# Nanobody edits against an acidic face of a Rieske protein

The chosen site on this Rieske (2Fe-2S) protein mixed acidic side chains with small and aliphatic ones. A binder therefore had to cover nonpolar surface without burying carboxylates that lacked a partner. All structures and binding outcomes described here were computed, and none was measured in a laboratory.

Target sequence: MEMEIASTKDIDQGEMLGVEKNGKAIMIANINGTFHAIGSVCTHMGCDLSEGTLTGDRVQCRCHGSVFNVKTGEVVSGPAERPEPSYSLRIDGDKILADL

Starting nanobody: QVQLQESGGGLVQPGGSLRLSCAASGLNQSRYPGGWFRQAPGKEREFVAMIFWLLGRTDYADSVKGRFTISRDNGKNTVYLQMDSLKPEDTAVYYCAALDIPKARGRRPENPDSWGQGTQVTVSS

Structure prediction before any mutation:
Amino acid sequence: MEMEIASTKDIDQGEMLGVEKNGKAIMIANINGTFHAIGSVCTHMGCDLSEGTLTGDRVQCRCHGSVFNVKTGEVVSGPAERPEPSYSLRIDGDKILADL
Amino acid sequence: QVQLQESGGGLVQPGGSLRLSCAASGLNQSRYPGGWFRQAPGKEREFVAMIFWLLGRTDYADSVKGRFTISRDNGKNTVYLQMDSLKPEDTAVYYCAALDIPKARGRRPENPDSWGQGTQVTVSS
Repeated sequence: MEMEIASTKDIDQGEMLGVEKNGKAIMIANINGTFHAIGSVCTHMGCDLSEGTLTGDRVQCRCHGSVFNVKTGEVVSGPAERPEPSYSLRIDGDKILADL
Repeated sequence: QVQLQESGGGLVQPGGSLRLSCAASGLNQSRYPGGWFRQAPGKEREFVAMIFWLLGRTDYADSVKGRFTISRDNGKNTVYLQMDSLKPEDTAVYYCAALDIPKARGRRPENPDSWGQGTQVTVSS
């Protein structure tokens, strides 16, 4: 089901925002004006990726330093071993929509 | 457009307890009433506690750690500060603050842009 998960106005370039929609914790990143979303619960030990550090298209978890690609959800660097789910987004005006 | 209303302040003896509440309206998903600050007479406003929006991680000033507990309701529109083992040094006006989560980047906010009106807590024998 497609639903609005955030507004583009709330996430400046280089920022990320964690939201909870449909029982899912999702981080949304603005990478040079393009928005991407992956699961926000680090697959290593459950820290919130949206509280970490976003550099380019990568997020580093604040707890143990796992790094994920925010476009694909793939693990770039451990200790995490499992990828995050990746969510396809559609932008409609200021709305960021995802099929959850 | 964010509106914050604190309540629960009062006069209490040392060692007593109070529970503060902050009710918020006009929030969006990037802004939450997740922070408490306080200001004693003649002093600058100082950080007390915060709770992060998504997964509920908490952070406390060293001076209140182990005595104060921040929490929130399921709707995340109301944030609570349970204050136990109160000391005269805790006497202050307590302010709820809305946090801009993308700008905070997992850190204590230095300059929240939205505040409540404050509620007085007085701890005296």

Residues are numbered sequentially along each chain, not by an antibody scheme.

The starting nanobody met the target's D10 with N28 and S30 of CDR1. CDR2 contributed F52, L54, L55 and R57, CDR3 contributed P102 and K103, and framework K76 paired with target E20. Each mutant was made from the working design, the best up to that point, and compared with it.

## P102L

P102L was a poorer predicted binder and was dropped. The CDR3 proline had rested against target strand residues E15 and L17, but leucine kept only E15. New contacts from binder R57 to target E51 and binder R105 to target E15 did not compensate. The longer side chain may have fitted poorly beside L17.

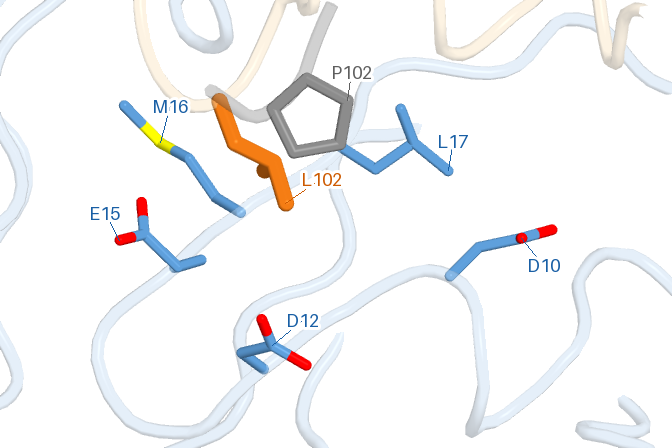
P102L near target E15, M16 and L17, with the old side chain gray, the new one orange and the target's residues blue. Each close-up shows one of several predicted models, with close polar atoms joined by dashes; only those that persist from model to model count as bonds in the text.

## F52I and K103R

With F52I and K103R, the modelled interaction became much weaker. In CDR2, F52 had lain against target E51, while K103 in CDR3 had formed salt bridges with target D12 and E15. The mutant could not be placed reliably. Either the lost aromatic ring or the bulkier cation could have been responsible.

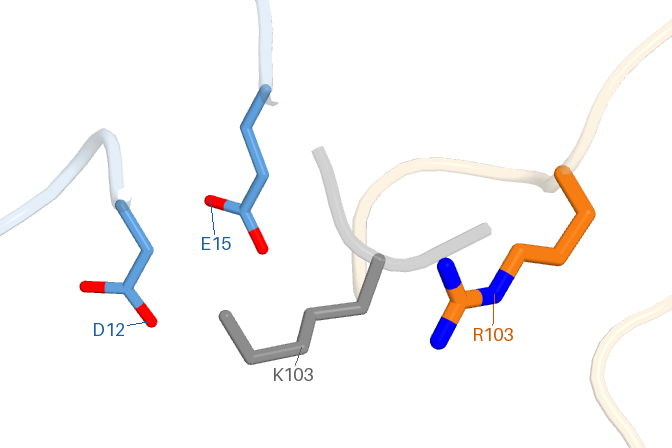
K103R beside target D12 and E15, with the mutant overlaid on the earlier pose.

## L54N

L54N underperformed badly in silico. This CDR2 leucine had covered target G18, V19, E20, A25 and D48, and no convincing complex formed without it. Asparagine is similar in size but polar, which suggests that the patch needed a hydrocarbon side chain.

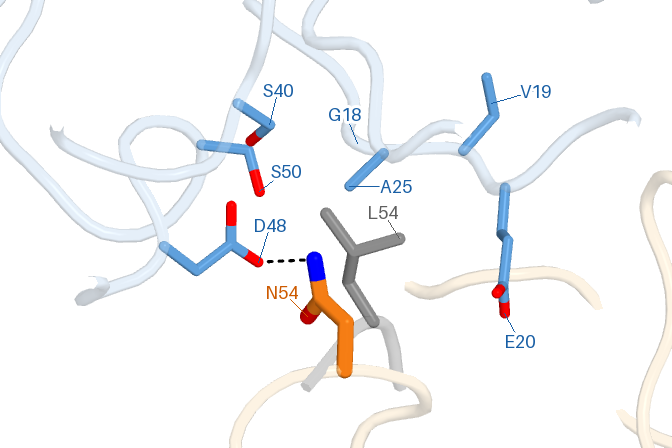
L54N among target G18, V19, E20, A25 and D48.

## N28H and L54R

Combining N28H with L54R gave a far poorer predicted binder. N28 had hydrogen-bonded to target D10, and the mutant's placement was too uncertain to show what replaced that bond. Arginine might seem suited to the acids around binder position 54, but it probably covered the nonpolar patch poorly. N28H could also have contributed.

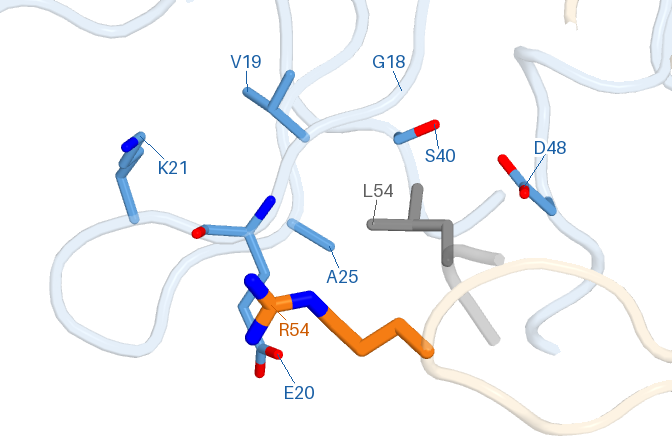
L54R near target V19, E20, A25 and D48, superimposed on the earlier pose.

## Q29L

Q29L weakened the modelled interaction. The CDR1 glutamine had only grazed target I5, L17, V19 and K21. Leucine found no lasting contact despite those mostly hydrophobic neighbors, and the nanobody shifted. Such faint contacts did little to explain the loss.

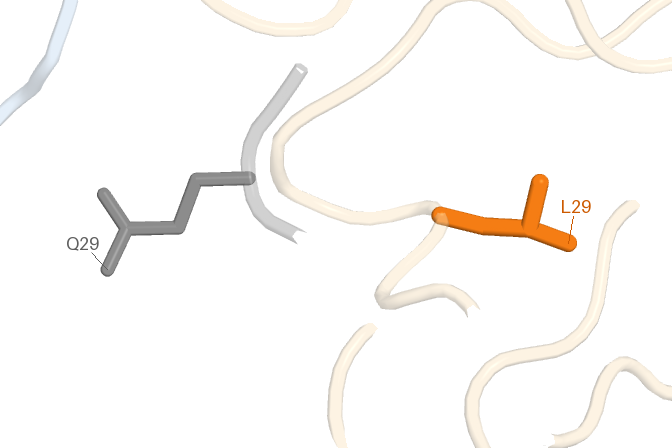
Q29L with the old binder overlaid on the new pose and no target residue close enough to draw.

## P102V

P102V outperformed the starting nanobody in silico and became the working design. Like proline, valine touched both E15 and L17 on the target. The nanobody also repositioned: its R31 gained packing and a salt bridge with target D10, and its R105 hydrogen-bonded to the backbone of target G14. A compact side chain without proline's ring constraint may have allowed this adjustment.

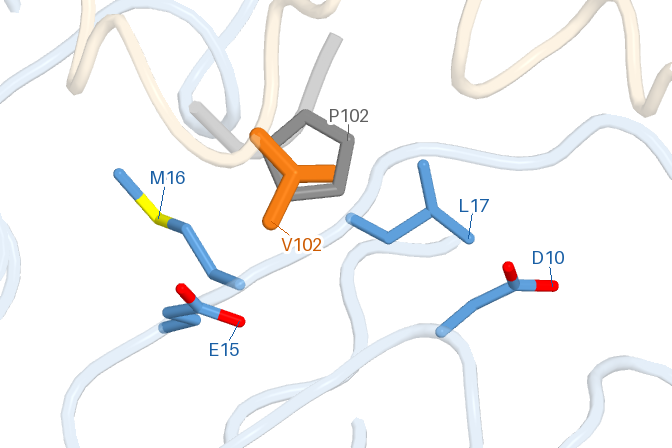
P102V beside target D10, E15, M16 and L17.

## S30N and V102A

The mutant carrying S30N and V102A was a poorer predicted binder. In CDR1, asparagine packed against target V19, where serine had only skimmed L17, G18 and V19. Alanine lost valine's packing on target E15 and L17, merely brushing E15 and M16.

Binder R31 exchanged its packing and salt bridge with target D10 for a hydrogen bond to that residue's backbone, and binder K103 lost its salt bridge to target E15. Alanine may have been too small, although its effect was not isolated.

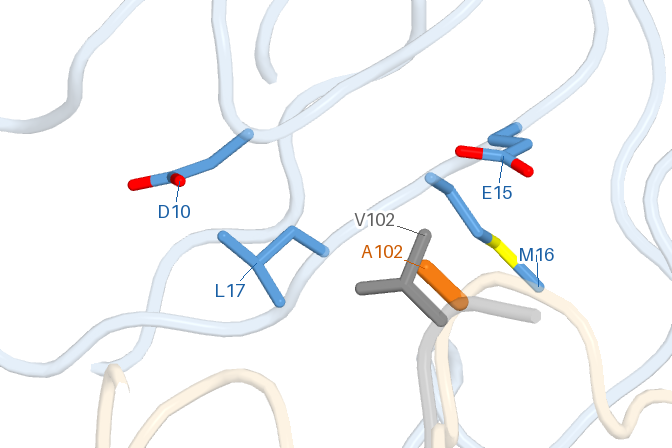
V102A near target E15, M16 and L17.

## R31K and R105N

R31K with R105N underperformed in silico. Lysine still lay against target D10 but no longer formed the salt bridge. Asparagine gave up the hydrogen bond to target G14, instead touching target T53 and bonding to the backbone of the target's own L54. Binder G106 also gained a backbone hydrogen bond with target G52. These additions may not have repaid the lost ion pair, but neither edit was tested alone.

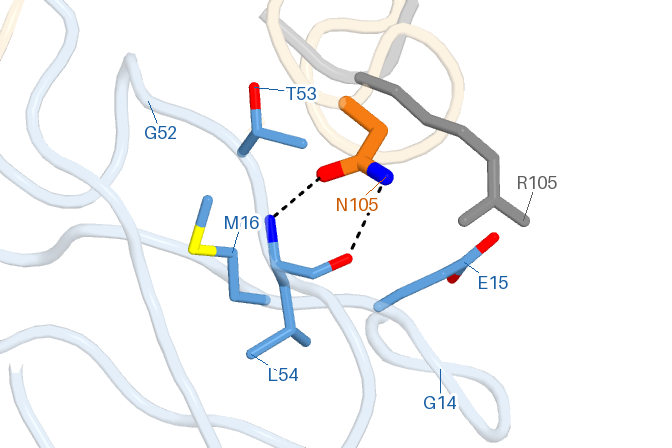
R105N with target G14, E15, G52, T53 and L54.

## L55A and G106S

L55A and G106S together sharply weakened the modelled interaction. In CDR2, L55 had packed against target loop residues V41 and D48, whereas G106 in CDR3 had only grazed target E51 and G52. No dependable binding position emerged. Shortening the leucine plausibly uncovered V41, though serine could also have disturbed CDR3.

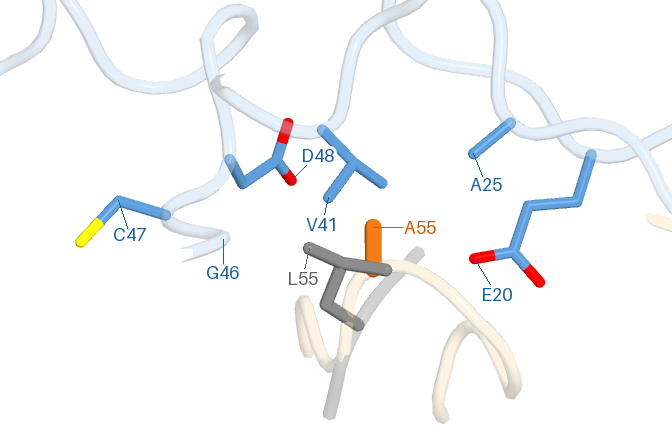
L55A near target V41, G46, C47 and D48.

## R31H and R105S

A much poorer predicted binder resulted from R31H and R105S. The arginines had held target D10 and the G14 backbone, respectively, and the mutant had no well-defined pose. Histidine is mostly neutral and serine is short, so the pair probably cost both charge and reach against this acidic face.

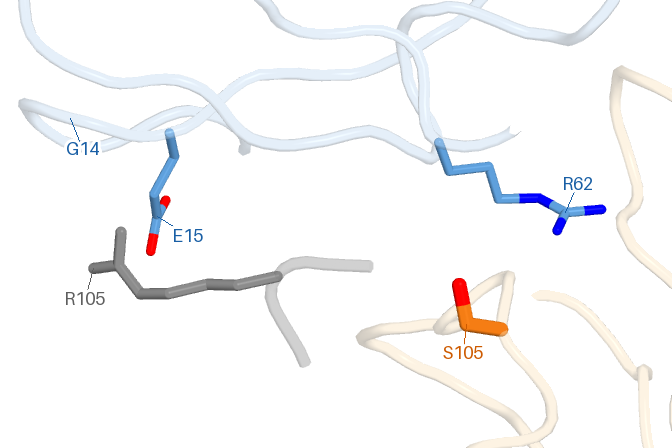
R105S near target G14, E15 and R62, with the mutant placed on the earlier pose.

## R31N and L54H

In silico, R31N with L54H fell far below the working design. The edits removed the cation paired with target D10 and put a polar ring where leucine had covered target V19 and A25. The complex could not be modelled with confidence. This agreed with the earlier edits at binder position 54, but the two effects could not be separated.

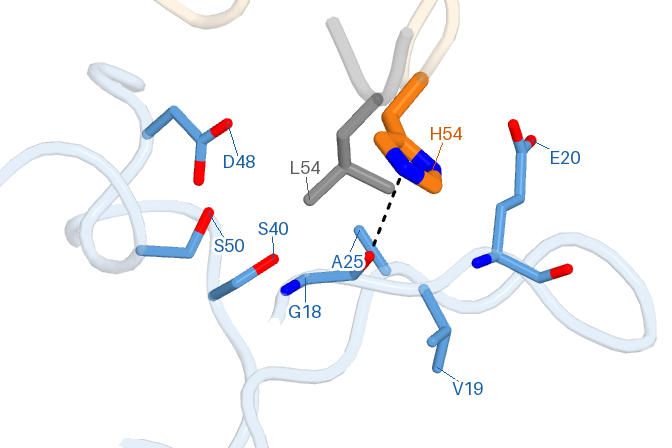
L54H among target G18, V19, E20, A25 and D48.

## L55T

L55T alone made the modelled interaction much weaker. Leucine had packed on target V41 and D48, and threonine yielded no trustworthy pose. Like alanine, threonine is shorter and less hydrophobic than leucine, suggesting that this position needed nonpolar reach.

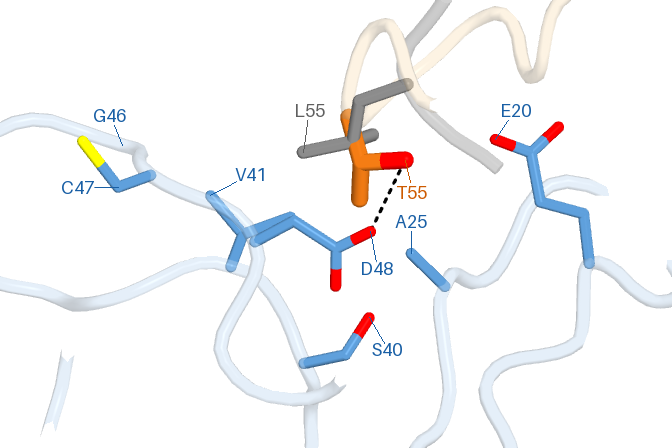
L55T beside target V41, C47 and D48.

## S30N and R31I

S30N paired with R31I was a far poorer predicted binder. Asparagine replaced serine's faint contacts with a hydrogen bond to target D10, but isoleucine kept none of arginine's hold on that residue. As the nanobody moved, its N28 lost target D10, its V102 lost target E15, and its K103 lost target D12. A neutral hydrogen bond apparently could not stand in for the salt bridge, though the edits' separate effects remained uncertain.

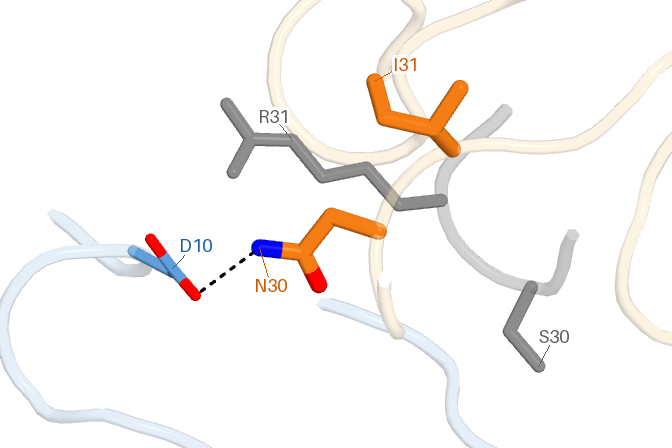
S30N and R31I near target D10, with the old binder overlaid on the new pose.

## F52Y and R105K

F52Y with R105K strengthened the modelled interaction, and both edits joined P102V in the working design. Tyrosine packed against target E51 as phenylalanine had. Lysine kept the positive charge but lost the hydrogen bond to target G14, only brushing G14, E15 and G52. The contacts did not explain the gain, and neither edit could be credited alone.

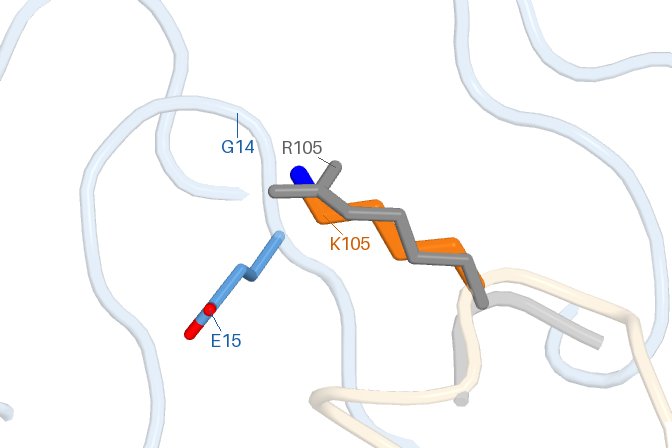
R105K beside target G14 and E15.

## G106D

G106D underperformed by a wide margin in silico. Glycine had sat lightly against target E51 and G52, and aspartate made no persistent contact. Repulsion from the acidic surface or reduced CDR3 flexibility might have been responsible, but the contacts established neither.

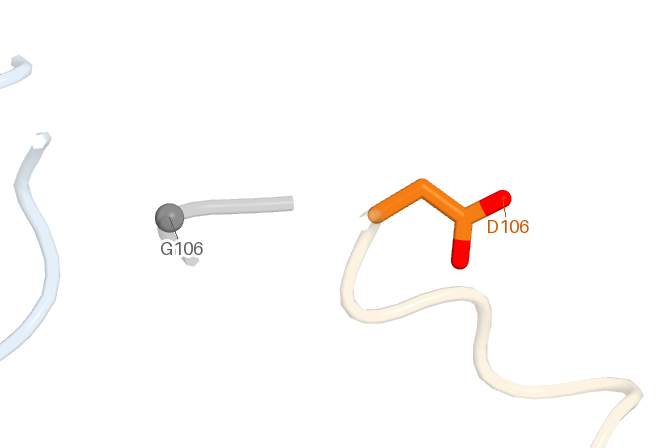
G106D with the old binder superimposed on the new pose and no target residue within drawing range.

## R57F

R57F produced a much poorer predicted binder. This CDR2 arginine had formed a salt bridge with target E51 while packing against the like-charged target R62. Phenylalanine removed that potential repulsion, yet no reliable complex remained. The salt bridge was probably worth more than the repulsion cost.

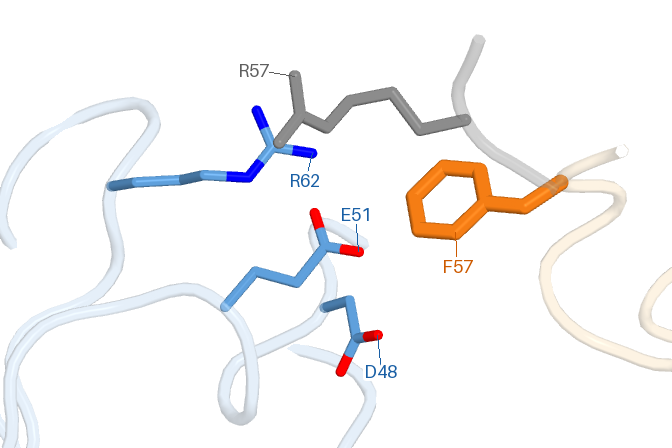
R57F near target D48, E51 and R62.

## The resulting design

The best design overall carried F52Y, P102V and R105K. It was a far better predicted binder than the starting nanobody, although confidence in its interface was only moderate.

Final nanobody: QVQLQESGGGLVQPGGSLRLSCAASGLNQSRYPGGWFRQAPGKEREFVAMIYWLLGRTDYADSVKGRFTISRDNGKNTVYLQMDSLKPEDTAVYYCAALDIVKAKGRRPENPDSWGQGTQVTVSS

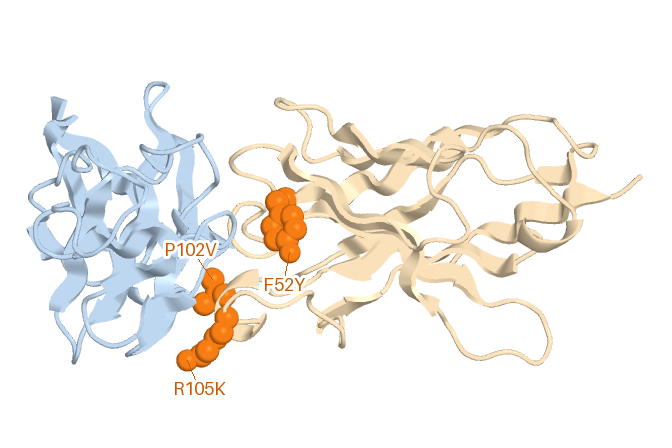
The final complex, with the target pale blue, the binder pale orange and the side chains changed from the start as orange spheres.

## What this target wants from a binder

The predictions favored hydrophobic packing flanked by positive charges. Binder L54 covered the target patch around V19 and A25, and binder L55 reached target V41. Single edits supported keeping both leucines. At binder position 102, compact valine suited target E15 and L17 better than proline or leucine.

Around this packing, binder R57 paired with target E51, binder R31 with target D10, and binder K103 with target D12 and E15. Only R57 was tested by a single edit. Binder N28 added a hydrogen bond to target D10. An aromatic ring at position 52 and a cation at 105 were also favored, on evidence from combined edits.

The predictions argued against polar or shortened replacements for the two leucines, removing the arginines that formed salt bridges, leucine at binder position 29, and aspartate in place of binder G106.